# Refining an antibody against a RelE/ParE family toxin

The target was a type II toxin-antitoxin system RelE/ParE family toxin from Ignavibacteria, possibly a single domain of it: MHKIEILASADKALKKINPKDRALIAGEINKLSKNPRPYGYKKLKGTKFYRIRIGNFRVIYQINNKKLLVLVVRIAHRKEVYKK

The starting binder was an antibody Fv: VH: QVQLLESGGKLVKPGGSLRLSCAASGFSINDYMMIWIRQAPGKGLEWISYIIPVLNEKIYADSLMGRFTISRDNAKNSLYLQMNSLRTEDTAVYYCARFDYFELENGRKTIAIAHWGQGTLVTVSS VL: DIVMTQSPLSLPVTPGEPASISCRSSQSLLDSNGDNLLEWYLQKPGQSPQLLIYLASNRLSGVPDRFSGSGSGTDFTLKISRVEAEDAGVYYCMQTVQDPITFGGGTKVEIK

Structure prediction before any mutation:
Amino acid sequence: MHKIEILASADKALKKINPKDRALIAGEINKLSKNPRPYGYKKLKGTKFYRIRIGNFRVIYQINNKKLLVLVVRIAHRKEVYKK
Amino acid sequence: QVQLLESGGKLVKPGGSLRLSCAASGFSINDYMMIWIRQAPGKGLEWISYIIPVLNEKIYADSLMGRFTISRDNAKNSLYLQMNSLRTEDTAVYYCARFDYFELENGRKTIAIAHWGQGTLVTVSS
Amino acid sequence: DIVMTQSPLSLPVTPGEPASISCRSSQSLLDSNGDNLLEWYLQKPGQSPQLLIYLASNRLSGVPDRFSGSGSGTDFTLKISRVEAEDAGVYYCMQTVQDPITFGGGTKVEIK
Repeated sequence: MHKIEILASADKALKKINPKDRALIAGEINKLSKNPRPYGYKKLKGTKFYRIRIGNFRVIYQINNKKLLVLVVRIAHRKEVYKK
Repeated sequence: QVQLLESGGKLVKPGGSLRLSCAASGFSINDYMMIWIRQAPGKGLEWISYIIPVLNEKIYADSLMGRFTISRDNAKNSLYLQMNSLRTEDTAVYYCARFDYFELENGRKTIAIAHWGQGTLVTVSS
Repeated sequence: DIVMTQSPLSLPVTPGEPASISCRSSQSLLDSNGDNLLEWYLQKPGQSPQLLIYLASNRLSGVPDRFSGSGSGTDFTLKISRVEAEDAGVYYCMQTVQDPITFGGGTKVEIK
């Protein structure tokens, strides 16, 4: 099982999300501890990042298999991913 | 089979402390958003606190004024509510409940509270 | 805080007749996906609450089809097409669109 860690900025973003979506996102992040590449994951081309989708939200994360660690680096609404 | 069993409710004096337990079976408590809700005698339902999966984010009703702490023990598969500085208005049945995940059409998901414990009575009286 | 106001507070009903319960919120319950984050619960005498309706109109599996939920934004209704004795209890609406999670004050349905 991988340990889950979240960057302060991603945690802050999660706290601004309504309780329902926050719970859904947190539940999907939790599943990464058992399977860091779940069905529907995507590796972001040319980067070390992975992405999963929860409704209109995206979770961007890294996997360190040597440390058994998943690091959540960004949580954003689909519309905000395209903003400057 | 999903089951939630609260315990620890009893008579305490104002200013006292009490720890409620909620034993979960049939699921891993770390996988779900868990919630405490109370109901004063003859009154409606009042949200107390919830804890979300793995990230240990804990949210409390402002009316608690920092007196209560939600926690979980994944090894014992149990949820806790530590209640301090108890007041007569804290007299209530305390429910432990689980948000269930529901899959909708087109892969969308939502949550709702579909599993409740039987409740445990806390009486705060001099 | 989102205030949830239910009416009526008490609703005596003859078995076989319809019942209608209103829940009004002080703010919209629509989320960013366009879903109404409104749930209906029934608490039968001496029992824990049980879920009836989620997302304003979705009936939980096993809930009889005489129960239906409707409404959007700030105005929601739970209808029981033909009330049965087992439907007696207190009905609560609840929102999860923002913290704090809040409930309506309840509507007590009594069988005459």

Let's get our bearings. The site centred on a target helix running from Pro19 to Asn30, where Ala23, Leu24 and Ala26 offered nonpolar surface among the charges of Lys20, Arg22 and Glu28. Beside it lay strand residues Ile4 and Ile6 and a second helix bearing Asp11, Leu14 and Lys15.

Antibody residues are labelled heavy or light and numbered sequentially along each chain. Each step made replacements in the template, the best design up to that point. Nothing was measured at the bench: all structures and effects on binding were a model's predictions.

## 1. Heavy Glu57→Tyr / light Asp99→Tyr

Two acids became tyrosines. Heavy Glu57 had rested against target Lys15, near the like charge of Asp11, while light Asp99 formed a salt bridge with target Arg22. Predicted binding was weaker, and the template stayed. No reliable pose emerged, so the loss of that bridge was only a plausible cause.

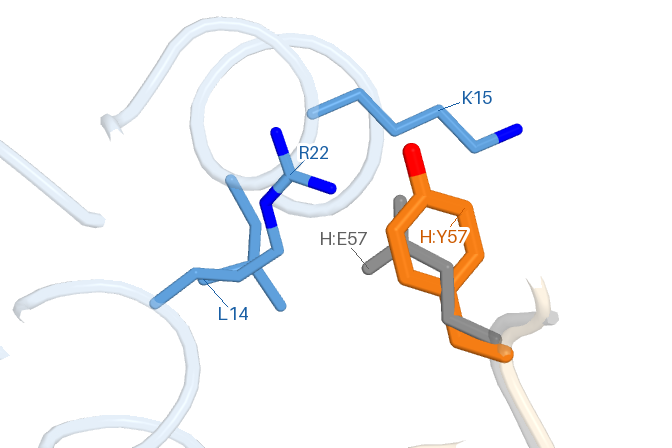
Heavy Glu57→Tyr, with the old side chain gray, the new one orange, and target Leu14, Lys15 and Arg22 blue. Only one of the repeated predictions is pictured each time, with dashes for its possible hydrogen bonds; the text counts only contacts that most of the models share.

## 2. Heavy Leu55→Ile

This leucine had leaned on target Ile6. With its isomer, predicted binding was essentially unchanged, and the replacement was not kept. Isoleucine reached target Ile6, Leu14 and Ala26, and heavy Glu57 gained a salt bridge to target Arg22. Notice that extra contacts did not guarantee an advantage.

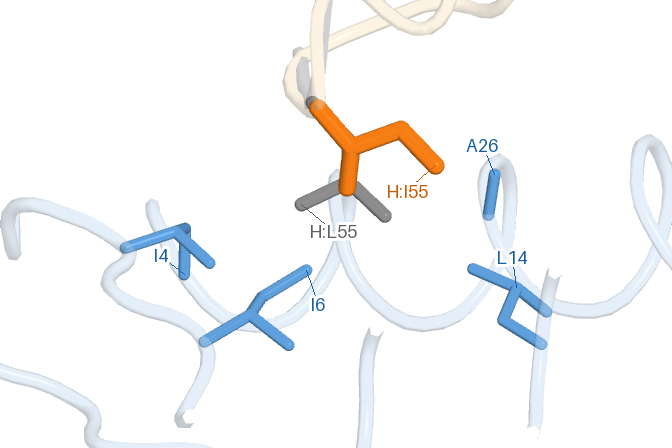
Heavy Leu55→Ile among target Ile4, Ile6, Leu14 and Ala26.

## 3. Heavy Tyr101→Phe / light Thr96→Ile

Each replacement removed a hydroxyl. Heavy Tyr101 had lain against target Leu24, and light Thr96 only grazed target Asn18, Pro19 and Lys20. Computed binding went up sharply, and both entered the template.

Phenylalanine kept the Leu24 contact, while isoleucine settled against Lys20. Heavy Leu55 traded target Ile6 for Ala26, and heavy Met33 left target Ala23. Nonpolar side chains may have better suited the target's leucine and the hydrocarbon stem of its lysine, though neither replacement was tested alone.

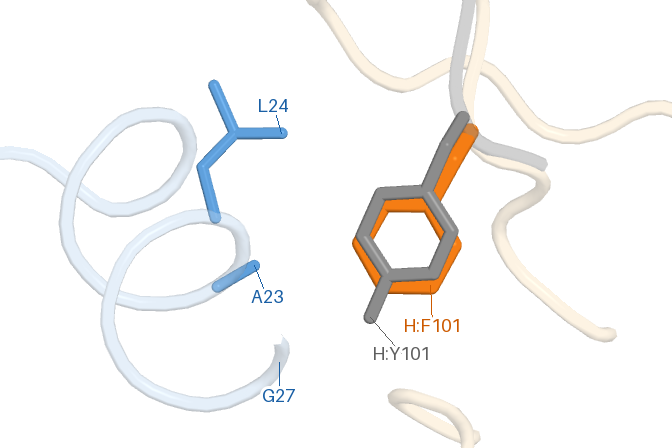
Heavy Tyr101→Phe beside target Ala23, Leu24 and Gly27.

## 4. Heavy Ile111→Glu

The isoleucine had covered target Lys20 and Ala23. Glutamate was predicted to be very harmful and was discarded. There was no trustworthy pose to inspect, but burying a charge probably cost more than the nearby lysine could repay.

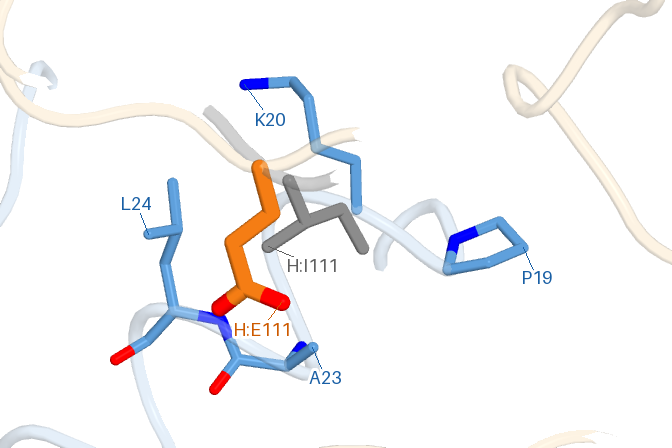
Heavy Ile111→Glu with target Pro19, Lys20, Ala23 and Leu24.

## 5. Heavy Asp31→Glu / light Ser32→Asn

Heavy Asp31 had hydrogen-bonded to target Asn30, and light Ser32 brushed target Asn56. With both lengthened, the modelled interface deteriorated, and neither was retained. Glutamate lost the hydrogen bond, while asparagine merely skimmed target Asn56, Phe57 and His77. Renewed contacts from heavy Met33 and Leu55 apparently could not compensate.

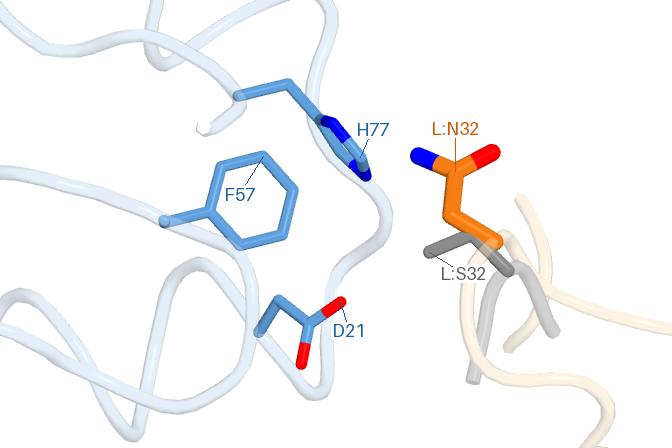
Light Ser32→Asn near target Asp21, Phe57 and His77.

## 6. Heavy Asp31→Glu

Here the partner of target Asn30 was replaced on its own. Predicted binding was again reduced, leaving the template as it was. Glutamate hardly touched Asn30. Since the charge was the same, the hydrogen bond probably depended on aspartate's shorter reach.

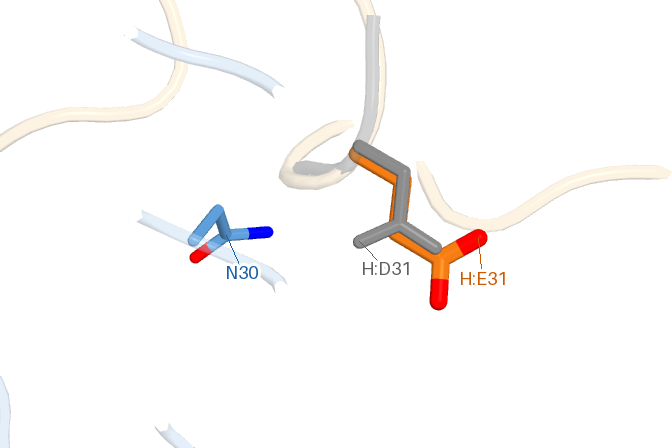
Heavy Asp31→Glu next to target Asn30.

## 7. Heavy Glu57→Pro / heavy Ile111→Thr

In this template, heavy Glu57 formed a salt bridge with target Arg22, and heavy Ile111 sat on target Lys20 and Ala23. Computed binding went down steeply, and the pair was dropped.

Threonine kept both contacts, but proline found no steady partner. The pose shifted, and heavy Val54 and Leu55 lost some of their former packing. Either a constrained loop or added polarity at heavy 111 could have been responsible.

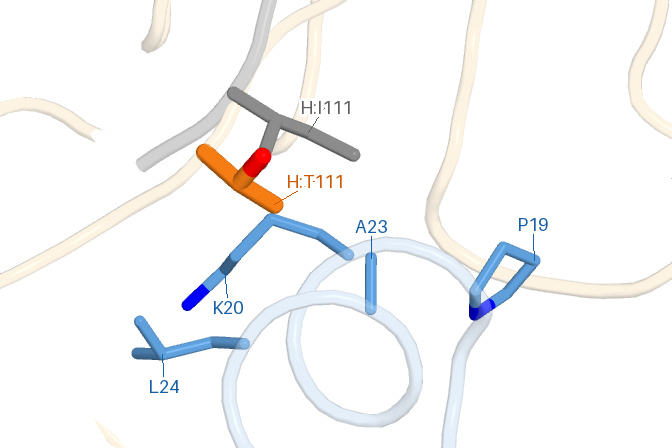
Heavy Ile111→Thr with target Pro19, Lys20, Ala23 and Leu24.

## 8. Heavy Leu55→Thr / light Ile96→Ser

Heavy Leu55 had nestled against target Leu14 and Ala26, and light Ile96 against target Lys20. Predicted binding was much weaker, so the template stood. Both smaller, polar residues scarcely reached the target, and heavy Ile111 lost target Ala23. The missing nonpolar packing likely outweighed contacts gained elsewhere.

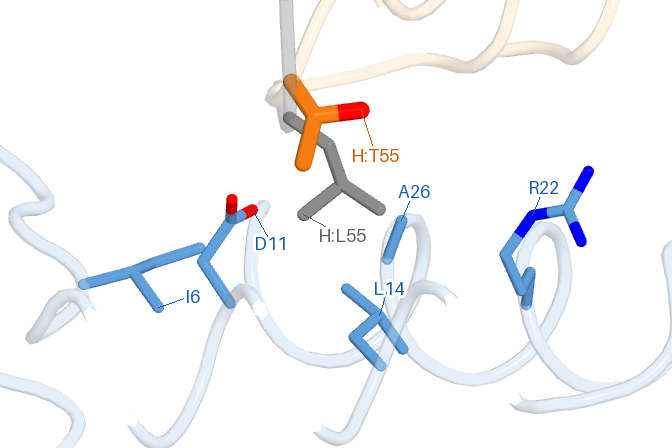
Heavy Leu55→Thr amid target Ile6, Asp11, Leu14, Arg22 and Ala26.

## 9. Heavy Asn30→Thr / light Ser32→Pro

Heavy Asn30 had just grazed the target's own Asn30, as light Ser32 did target Asn56. The pair was predicted to be harmless but offered no gain and was left out. Threonine brushed target Asn30, and proline target Asn18. Although heavy Val54 and Glu57 picked up contacts, the replaced positions remained peripheral, perhaps explaining the tolerance.

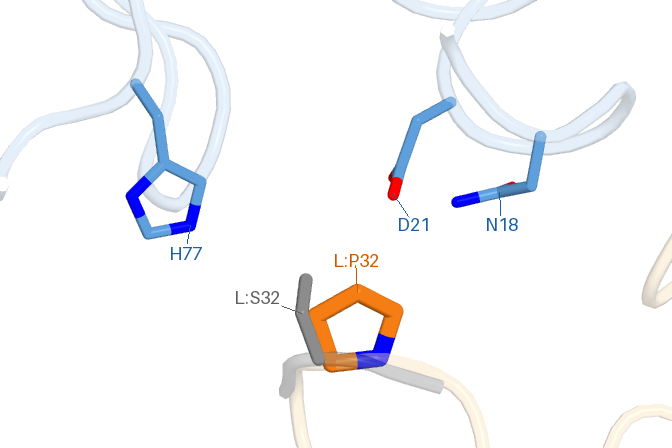
Light Ser32→Pro near target Asn18, Asp21 and His77.

## 10. Heavy Ile52→Thr

This isoleucine had pressed against target Arg22. The modelled interface improved, and threonine joined the template.

It still touched Arg22, while heavy Met33, Tyr50 and Pro53 gained packing against target Ala23, Pro19 and Ala26, respectively. Heavy Val54 lost target Ala26, and heavy Leu55 lost target Leu14. The smaller side chain may have let its neighbours settle onto the central helix.

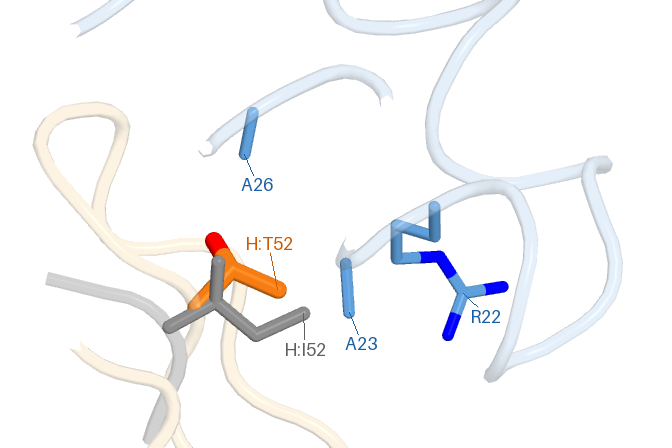
Heavy Ile52→Thr beside target Arg22, Ala23 and Ala26.

## 11. Heavy Val54→Ala / heavy Glu57→Ile

Heavy Val54 had contacted target Ile4 and Asn30, and heavy Glu57 lay along target Lys15 and Arg22, close to Asp11. Predicted binding was stronger, and both replacements were carried forward.

Alanine kept only target Asn30, isoleucine met target Leu14 and Lys15, and light Ile96 eased off target Lys20. Exchanging charge repulsion for nonpolar packing was an attractive explanation, but alanine's share could not be separated.

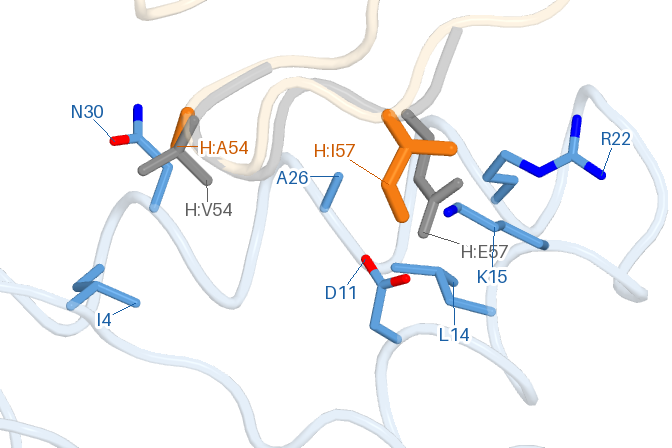
Heavy Val54→Ala / heavy Glu57→Ile with target Ile4, Asp11, Leu14, Lys15, Arg22, Ala26 and Asn30.

## 12. Light Ile96→Tyr / light Val97→Phe

Light Ile96 by then only skimmed target Pro19 and Lys20, and light Val97 target Asn18 and Pro19. Predicted binding was about unchanged, and the template was kept. Tyrosine lay against Lys20 and heavy Ile111 gained target Leu24, but phenylalanine stayed marginal. There seemed to be room for rings, with little reward.

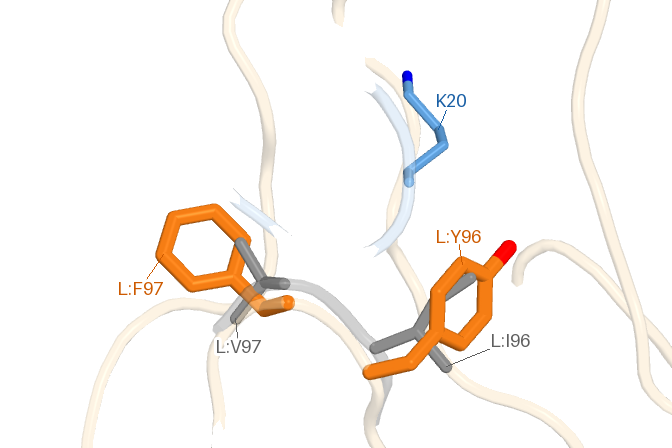
Light Ile96→Tyr / light Val97→Phe near target Lys20.

## 13. Heavy Asp31→Leu / heavy Lys109→Tyr

Heavy Asp31 had supplied the hydrogen bond to target Asn30, while heavy Lys109 lay across target Leu24 and formed a salt bridge with Glu28. The modelled interface deteriorated badly, and both were rejected.

Tyrosine kept Leu24 and hydrogen-bonded to target Lys20 and Asp21. However, both original polar links vanished, along with packing from heavy Tyr50 and Pro53, and those losses probably dominated.

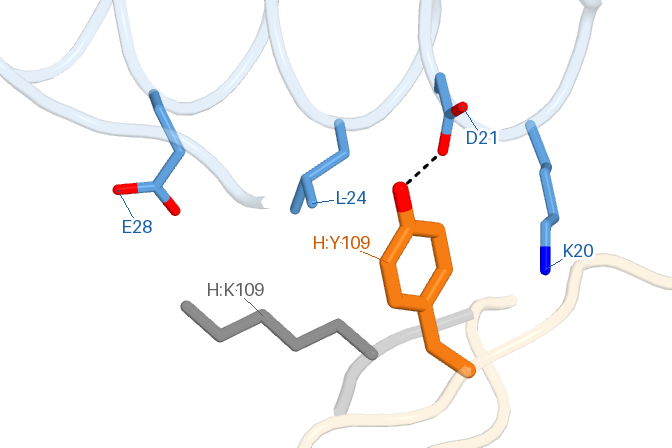
Heavy Lys109→Tyr among target Lys20, Asp21, Leu24 and Glu28.

## 14. Heavy Pro53→Leu / heavy Lys109→Pro

Heavy Pro53 had covered target Ala26 and Gly27, and heavy Lys109 engaged target Leu24 and Glu28. Predicted binding was greatly reduced, and the template held. Both new residues preserved the packing, but the salt bridge disappeared and heavy Leu55 lost target Ile6. The missing charge or altered loop shapes could explain the drop.

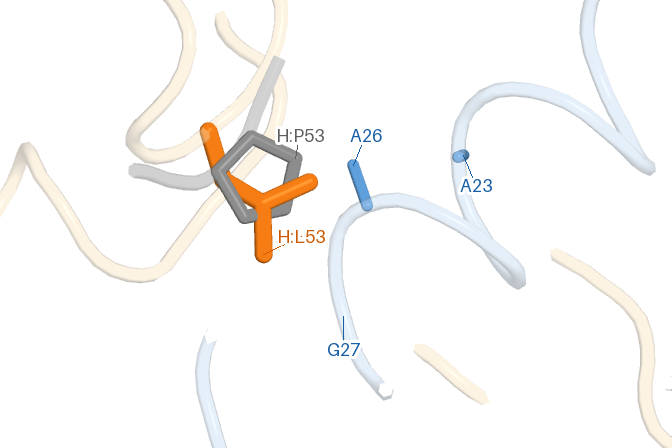
Heavy Pro53→Leu beside target Ala23, Ala26 and Gly27.

## 15. Heavy Ile111→Leu / light Leu37→Phe

Both original residues had flanked target Lys20, with heavy Ile111 also on target Ala23. Computed binding went far down, and neither was adopted. Phenylalanine retained Lys20, but the new leucine exchanged it for target Leu24, which heavy Lys109 lost. Both replacements were nonpolar, suggesting that shape mattered here too.

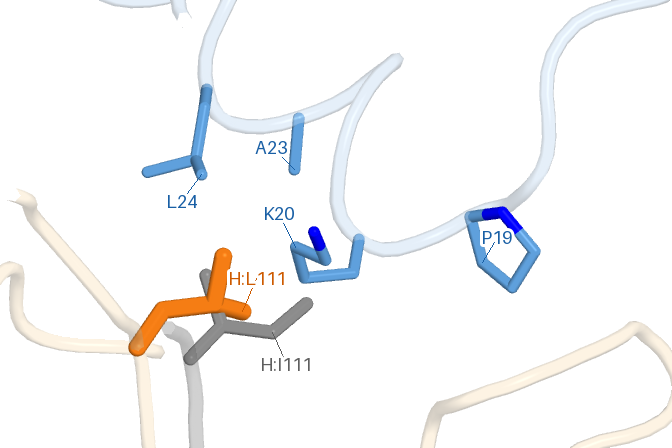
Heavy Ile111→Leu with target Pro19, Lys20, Ala23 and Leu24.

## 16. Heavy Thr52→Ile / heavy Pro53→Ser

Heavy Thr52 had touched target Arg22, and heavy Pro53 target Ala26 and Gly27. The pair was predicted to be harmful and was set aside. Isoleucine kept Arg22, serine made no lasting contact, and heavy Met33, Tyr50 and Ile57 lost packing despite light-chain gains. This resembled step 10 in reverse, although removing proline may also have contributed.

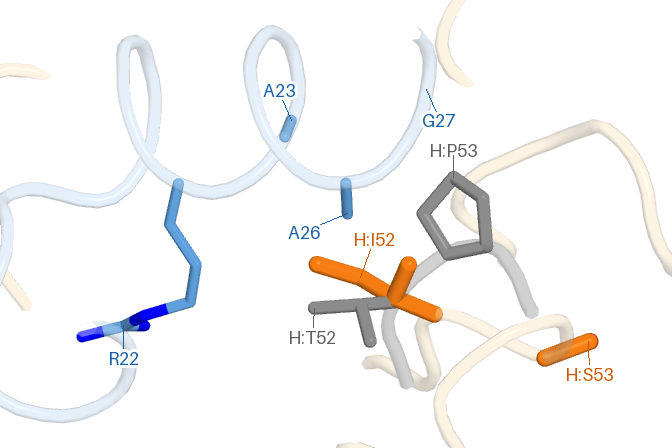
Heavy Thr52→Ile / heavy Pro53→Ser near target Arg22, Ala23, Ala26 and Gly27.

## What this target wanted

The best design came from step 11, with far stronger predicted binding than the start. It carried heavy Ile52→Thr / Val54→Ala / Glu57→Ile / Tyr101→Phe and light Thr96→Ile.

Its sequence was: VH: QVQLLESGGKLVKPGGSLRLSCAASGFSINDYMMIWIRQAPGKGLEWISYITPALNIKIYADSLMGRFTISRDNAKNSLYLQMNSLRTEDTAVYYCARFDFFELENGRKTIAIAHWGQGTLVTVSS VL: DIVMTQSPLSLPVTPGEPASISCRSSQSLLDSNGDNLLEWYLQKPGQSPQLLIYLASNRLSGVPDRFSGSGSGTDFTLKISRVEAEDAGVYYCMQIVQDPITFGGGTKVEIK

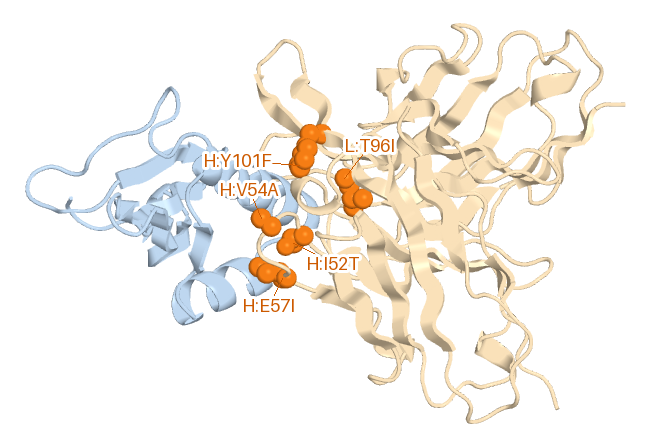
The final complex, with the target pale blue, the binder pale orange and the replaced side chains as orange spheres.

So what should you take home? The predictions favored well-fitted nonpolar cover for the target's central helix: heavy Phe101 on Ala23 and Leu24, heavy Ile111 on Lys20 and Ala23, and heavy Pro53 on Ala26 and Gly27. Alongside, they favored compact residues at heavy 52 and 54, and aliphatic ones at heavy 55 and 57 facing target Ile6 and Leu14.

They also favored keeping the polar partners: heavy Asp31 for target Asn30, heavy Lys109 for target Glu28, and light Asp99 for target Arg22. Light Asp31 paired with target Lys20 but was never varied.

The clearest things to avoid, from single replacements, were glutamate at heavy 111 or heavy 31. Paired replacements argued less directly against breaking the Glu28 and Arg22 salt bridges, reshaping the snug packing at heavy 111 and light 37, or putting small polar residues at heavy 55 and light 96.